The target is a PC4/YdbC family ssDNA-binding protein from Microvirga sp. HBU67558.

Target sequence: MQRETPETIIATIPKNGSEEIRVRLNEYRRDYYVDLRVFAAFKSDDPERQPTKKGVSVHIGKLDELMDALVQARAEAERQGLLKHSEEQDWRALA

Starting minibinder: FSFSFERLLGMSQRELARFLLYFLEGLLPVLRQAAKRGNEQAKEMAETVEEIIEAIRNALKNS

Predicted starting complex, target first:
């Protein structure tokens, strides 16, 4: 396996037979990003999946602030009835 | 309290999947509101987030 860009795969989530979602820690220009992205197999004779344009990257220095804001935004969205599938569990119960 | 990156690295894949689902489900209504106001990038992002949410739900259901 050859990788020119440093990356660490944190998790792989199956999507379908040719696609999966990868959570990665990527380094770019001496900064680190958490990347959530669809990977797909494009060649029939090479099953290795490649990154697609479908994804998001968040600079690691912004992650804590973003998560705090999203927790607050989610609580407000739920109060306003904007969430479609409000499960009984919240993210704090995942551990 | 902030959610630290170090806690993220310590999660199992199942824990991370549930965390991401919570995160993305919170993000989706924001993207949909921006898309309603004509933001084309938000519309495309909402479609991507919906696909990822569905994939995560399926993976959690099958695990």
């Amino acid at each position: 396996m050859q990788r020119e860009t440093p990356e660490t795969i944190i998790a792989t989530i199956p999507k379908n037979g040719s696609e999966e979602i990868r959570v990665r820690l990527n380094e770019y220009r001496r900064d680190y990003y958490v990347d959530l992205r669809v990977f797909a197999a494009f060649k029939s004779d090479d099953p290795e999946r490649q990154p697609t344009k479908k994804g998001v990257s968040v600079h690691i220095g912004k992650l804590d602030e973003l998560m705090d804001a999203l927790v607050q935004a989610r609580a407000e969205a739920e109060r306003q009835g904007l969430l479609k599938h409000s499960e009984e569990q919240d993210w704090r119960a995942l551990a | 309290f902030s959610f630290s990156f170090e806690r993220l690295l310590g999660m199992s894949q199942r824990e991370l999947a549930r965390f991401l689902l919570y995160f993305l489900e919170g993000l989706l209504p924001v993207l949909r509101q921006a898309a309603k106001r004509g933001n084309e990038q938000a519309k495309e992002m909402a479609e991507t987030v919906e696909e990822i949410i569905e994939a995560i739900r399926n993976a959690l259901k099958n695990s």

Every structure and outcome here is computed rather than measured.

The first candidate changes the binder by L27I+E51D. Relative to the starting design, it is predicted to bind worse. Originally, L27 rests against target L70, and E51 forms salt bridges with target K15 and K54. The shorter aspartate may struggle to reach both lysines, but the candidate cannot be placed reliably on the target, and neither change is tested alone. The starting design remains the incumbent, the best so far.

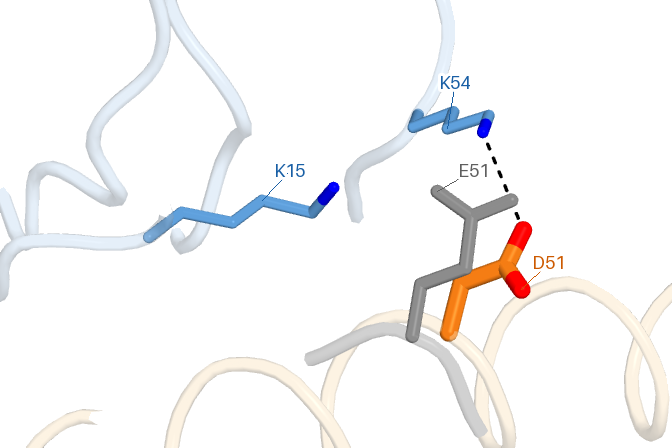
E51D is shown near target K15 and K54, with the old side chain gray, the new one orange and target residues blue. These views use one predicted model apiece and draw its polar contacts as dashes; the text goes by what most predictions agree on, which may be fewer bonds.

In the F5P+Y22W+L27M candidate, predicted recognition of the target is better. In the binder's second helix, W22 keeps the tyrosine's contacts with target R74 and W91 and adds M67 and V71, suggesting that the larger ring covers this hydrophobic patch more fully. In the first helix, P5 retains target I60 and trades L25 for Y32. M27 meets target L70 as the leucine did. The three changes share the credit and form the new incumbent.

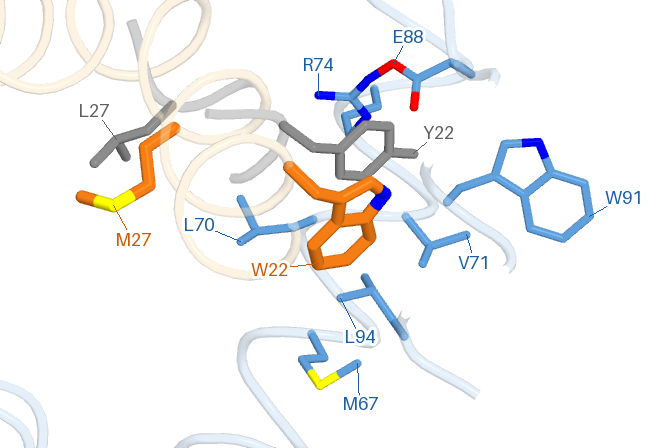
Y22W and L27M are shown with target residues including M67, L70, V71, R74 and W91.

L8F+F23Y+E25Y is expected to render the binder far less sticky toward the target. In the incumbent, L8 touches target I60, F23 lies against target L66 and L70, and E25 hydrogen-bonds to target S86. The candidate has no dependable bound model. Crowding at position 8 or a hydroxyl buried among leucines at position 23 could be responsible, but both are guesses. None of the changes is kept.

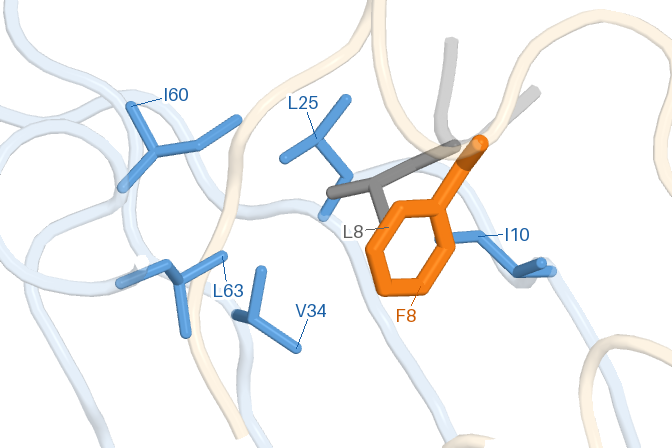
L8F is overlaid on the incumbent's pose near target I10, L25, V34, I60 and L63.

In the G26T candidate, the modelled interaction with the target is essentially preserved. G26, in the second helix, only grazes target L70 and R74, whereas threonine settles against both. The added contact brings no clear advantage, so the incumbent keeps its glycine.

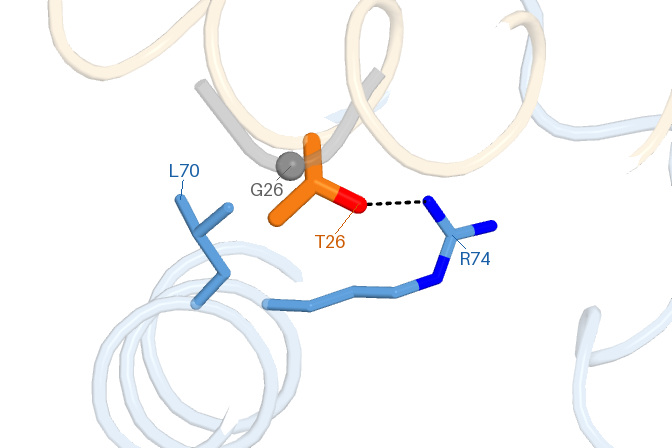
G26T is shown beside target L70 and R74.

Against the target, the F19V form is predicted to perform better than the incumbent. F19, also in the second helix, presses on target M67, while the smaller valine only brushes M67, W91, L94 and A95. Elsewhere, binder F1 gains contact with target R92. One inference is that removing a bulky ring lets the surrounding surfaces fit together more comfortably. F19V is carried forward.

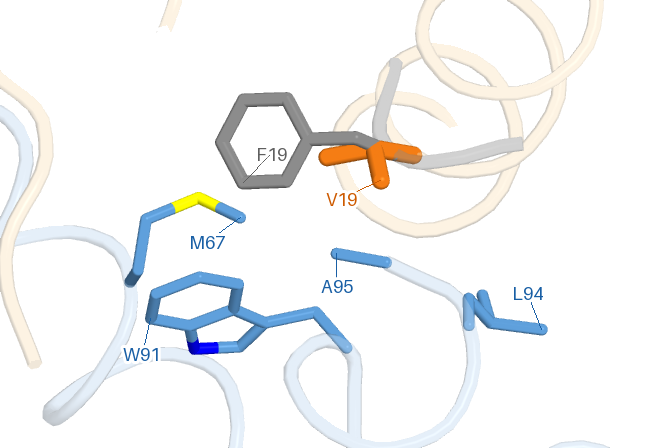
F19V is shown among target M67, W91, L94 and A95.

Relative to this new incumbent, G26T is predicted to bind better. Threonine again fills the space beside target L70 and R74, and now also hydrogen-bonds to R74. Further hydrogen bonds appear from binder S2 to target D64 and from binder W22 to the backbone of target E88, although binder L9 loses target L25. Only F19V separates the two attempts, which suggests that the value of a change depends on its neighbours. T26 joins the incumbent.

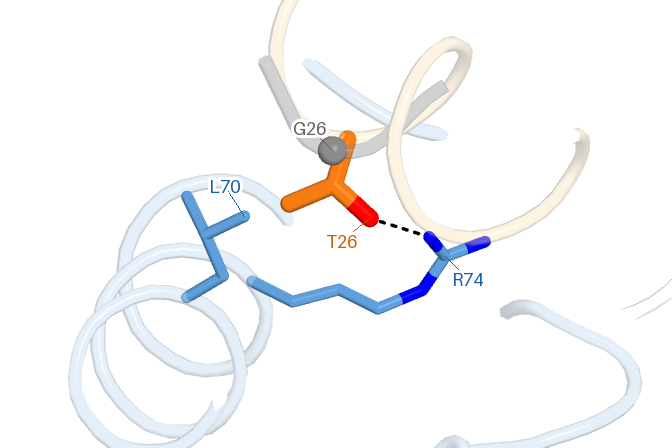
G26T is shown with target L70 and R74.

S4V is expected to make the binder much less sticky toward the target. S4, in the N-terminal loop, lightly touches target I60, and valine finds no stable partner. Binder F1 loses target W91 and A95, and binder P5 loses target L25, despite new contacts elsewhere. The direct contacts explain little, though a branched side chain might reshape the loop. The serine stays.

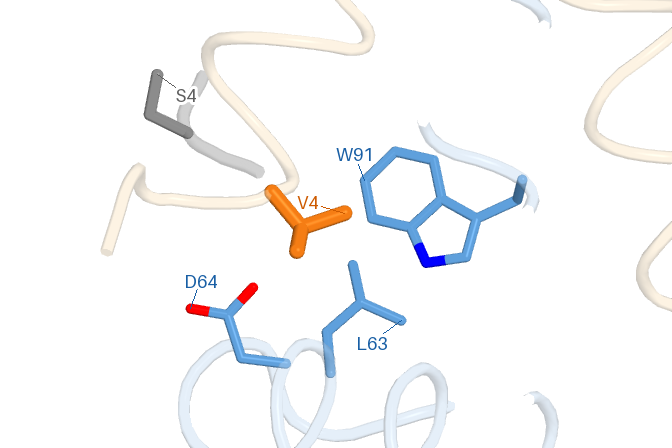
S4V is shown near target L63, D64 and W91, with the old binder overlaid on the new pose.

In the F1L+F3K+R18H candidate, computed recognition of the target is far poorer. The incumbent's F1 lies on target W91 and A95, its F3 nestles among target L63, D64, M67 and W91, and its R18 leans on target L94. Removing both rings and putting a charge into a largely hydrophobic site is plausibly costly, but there is no trustworthy complex to confirm this. The incumbent stands.

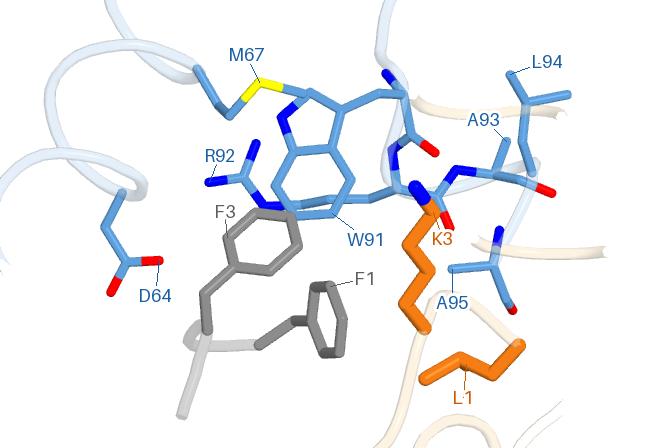
F3K and F1L are overlaid on the incumbent's pose near target D64, M67 and W91 through A95.

With R18L alone, the predicted interaction with the target is greatly weakened. Leucine touches target L94 just as arginine does, so that contact does not explain the result. Binder F1, P5 and V19 lose target A95, L25 and L94 respectively, while binder L9 gains target T8 and L25. This second-helix position may need a charged or polar tip. The change is dropped.

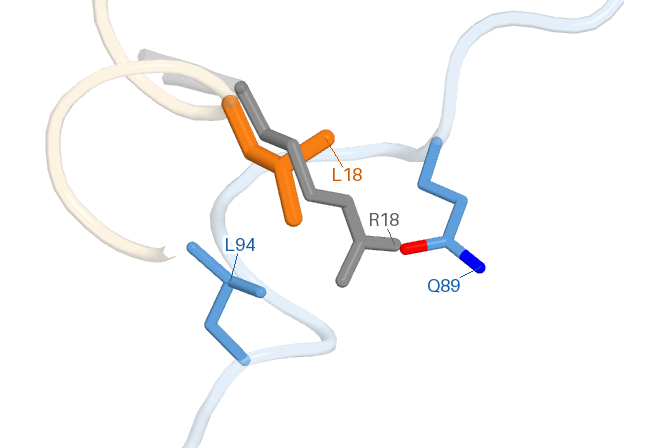
R18L is shown beside target Q89 and L94.

The P5F+W22Y+T26G form, which restores three starting residues, is predicted to perform far worse than the incumbent. F5 lacks the proline's contact with target Y32, Y22 gives up target M67, L70 and V71, and G26 loses both target L70 and the hydrogen bond to R74. Thinner coverage of that target helix is a likely cause, and a new salt bridge from binder E25 to target R74 apparently cannot compensate. P5, W22 and T26 remain.

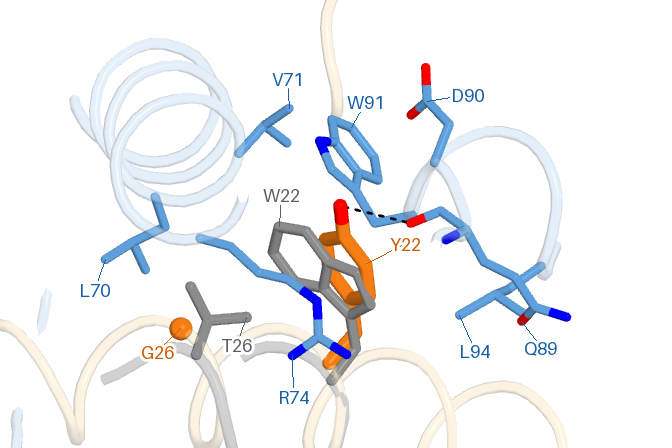
W22Y and T26G are shown with target residues including L70, V71, R74 and W91.

Relative to the incumbent, A55L is expected to bind far worse. A55, in the third helix, sits against target K15. The candidate yields no reliable bound arrangement, so the reason must be inferred: a gap that suits a methyl group may be too tight for leucine. Alanine is retained.

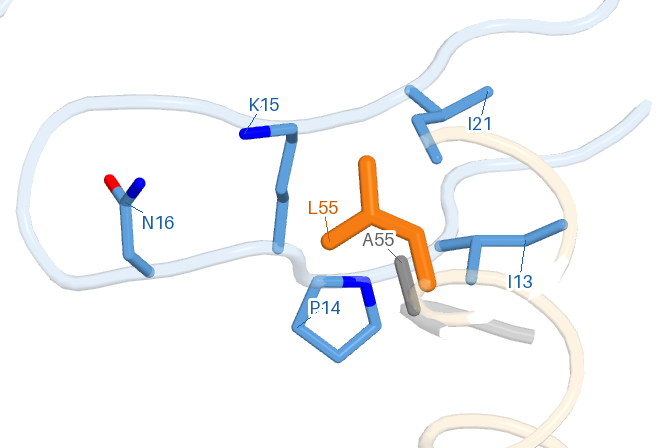
A55L is overlaid on the incumbent's pose near target I13, P14, K15, N16 and I21.

In the L16K+R18K+T26A candidate, predicted recognition of the target is much poorer. The incumbent's L16 fits against I10 and V23 on the target's strands, an unwelcoming place for a charge. Alanine at position 26 also lacks the hydroxyl to bond with target R74, while R18K, beside target L94, conserves its charge. L16K is the chief suspect on chemical grounds, but the candidate's placement is too uncertain to check. All three are discarded.

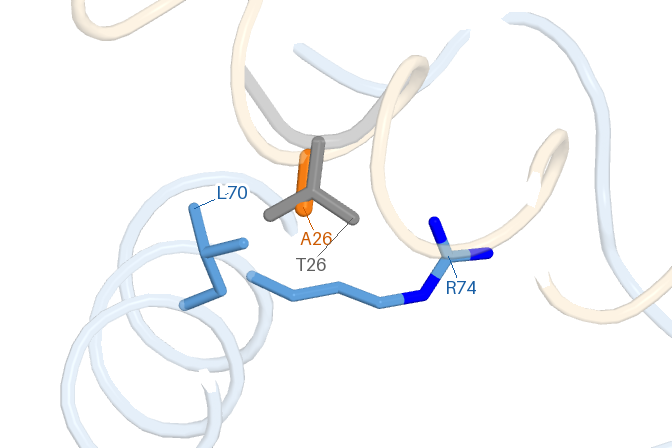
T26A is shown beside target L70 and R74.

R18K+A59Y is expected to render the binder stickier toward the target. In the third helix, A59 scarcely reaches target I13 and P14, whereas tyrosine lies against I13. K18 loosens the contact with target L94 but stays positive, and binder Q13 gains a hydrogen bond to the backbone of target T12. The new aromatic contact is a plausible source of the gain, though it is not tested separately. Both changes enter the incumbent.

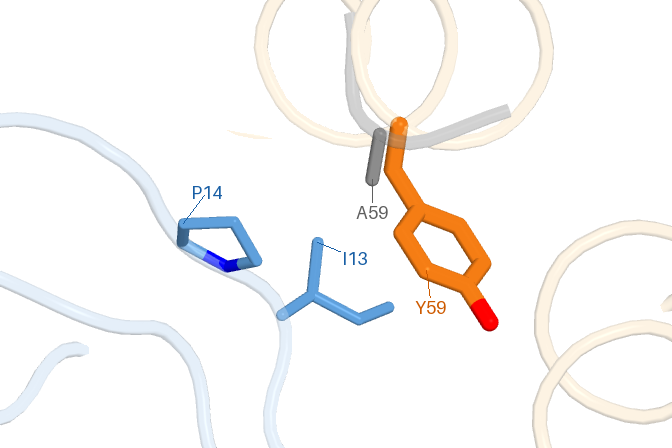
A59Y is shown beside target I13 and P14.

In the L8I+P29S+A55G candidate, the modelled interaction is sharply weakened. Position 8 shifts from target I60 to I10, and S29 gives up the proline's contacts with target L82 and L83. G55 only skims target K15 and its neighbours, and glycine may also destabilize the helix. With packing lost at several sites, no single change can be blamed. The incumbent is unchanged.

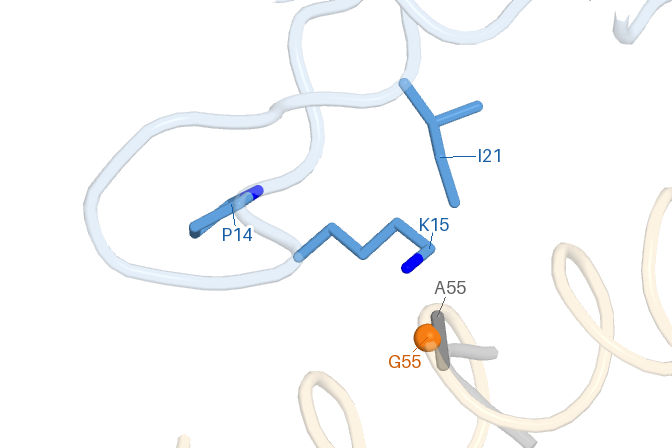
A55G is shown near target P14, K15 and I21.

Against the target, the F3V form is predicted to perform on a par with the incumbent. Valine loses target M67 but keeps L63, W91 and the backbone hydrogen bond to D64. A smaller hydrophobic side chain therefore seems sufficient at this loop position. With no clear gain, F3 stays.

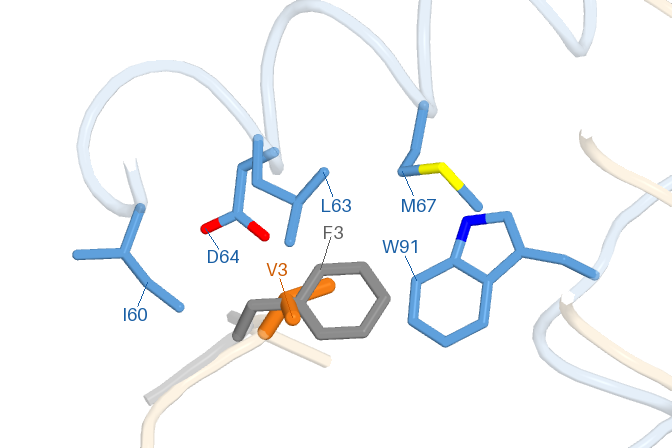
F3V is shown among target I60, L63, D64, M67 and W91.

Relative to the incumbent, S2H+E15Q+E54D is predicted to bind better. H2 hydrogen-bonds to target D64 as serine did, position 15 still only brushes target L94 and A95, and position 54 has no lasting target contact in either form. Binder F1 exchanges target R92 for A95. These small differences do not account for the improvement. All three changes are kept.

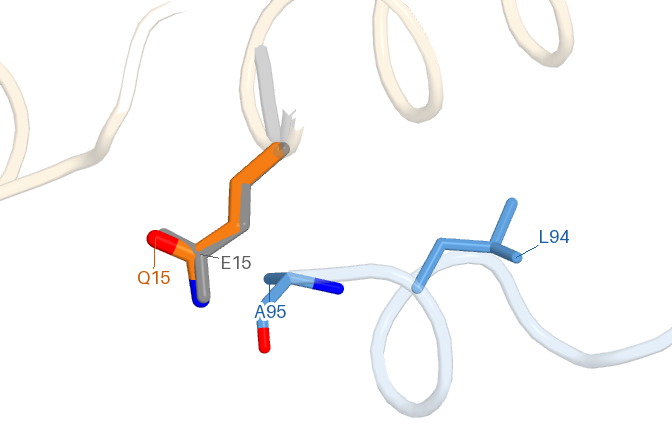
E15Q is shown near target L94 and A95.

This last candidate is the best overall. Its interface is modelled with confidence, and it is predicted to bind far better than the starting design.

Final sequence: FHFSPERLLGMSQRQLAKVLLWFLETMLPVLRQAAKRGNEQAKEMAETVEEIIDAIRNYLKNS

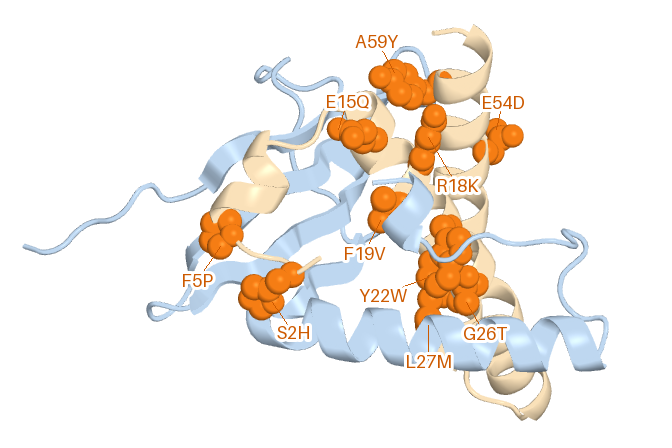
The final complex is shown with the target pale blue, the binder pale orange and side chains that differ from the start as orange spheres.

The predictions favor a binder whose second helix presents a closely fitted, mostly hydrophobic face. Binder W22, F23, T26 and M27 cover the target helix from L66 to R74, with the threonine adding a hydrogen bond once position 19 is valine rather than phenylalanine. Binder L16, L20, L24 and I52 supply aliphatic contacts to the target's strands. Near the binder's N-terminus, the favored design has hydrophobic residues at positions 1, 3 and 8, a hydrogen-bonding partner for target D64 at 2, serine at 4 and proline at 5. Position 3 accepts either phenylalanine or valine. In the third helix, the design has E51 bridging target K15 and K54, a small alanine at 55 and a tyrosine at 59 that reaches target I13.

The predictions most directly disfavor valine at binder position 4 and leucine at 18 or 55, with position 18 appearing to prefer arginine or lysine. Less certainly, because these changes come only in combinations, they argue against putting a charge at 3 or 16, shortening E51, adding a hydroxyl to F23, or trimming P29 and A55.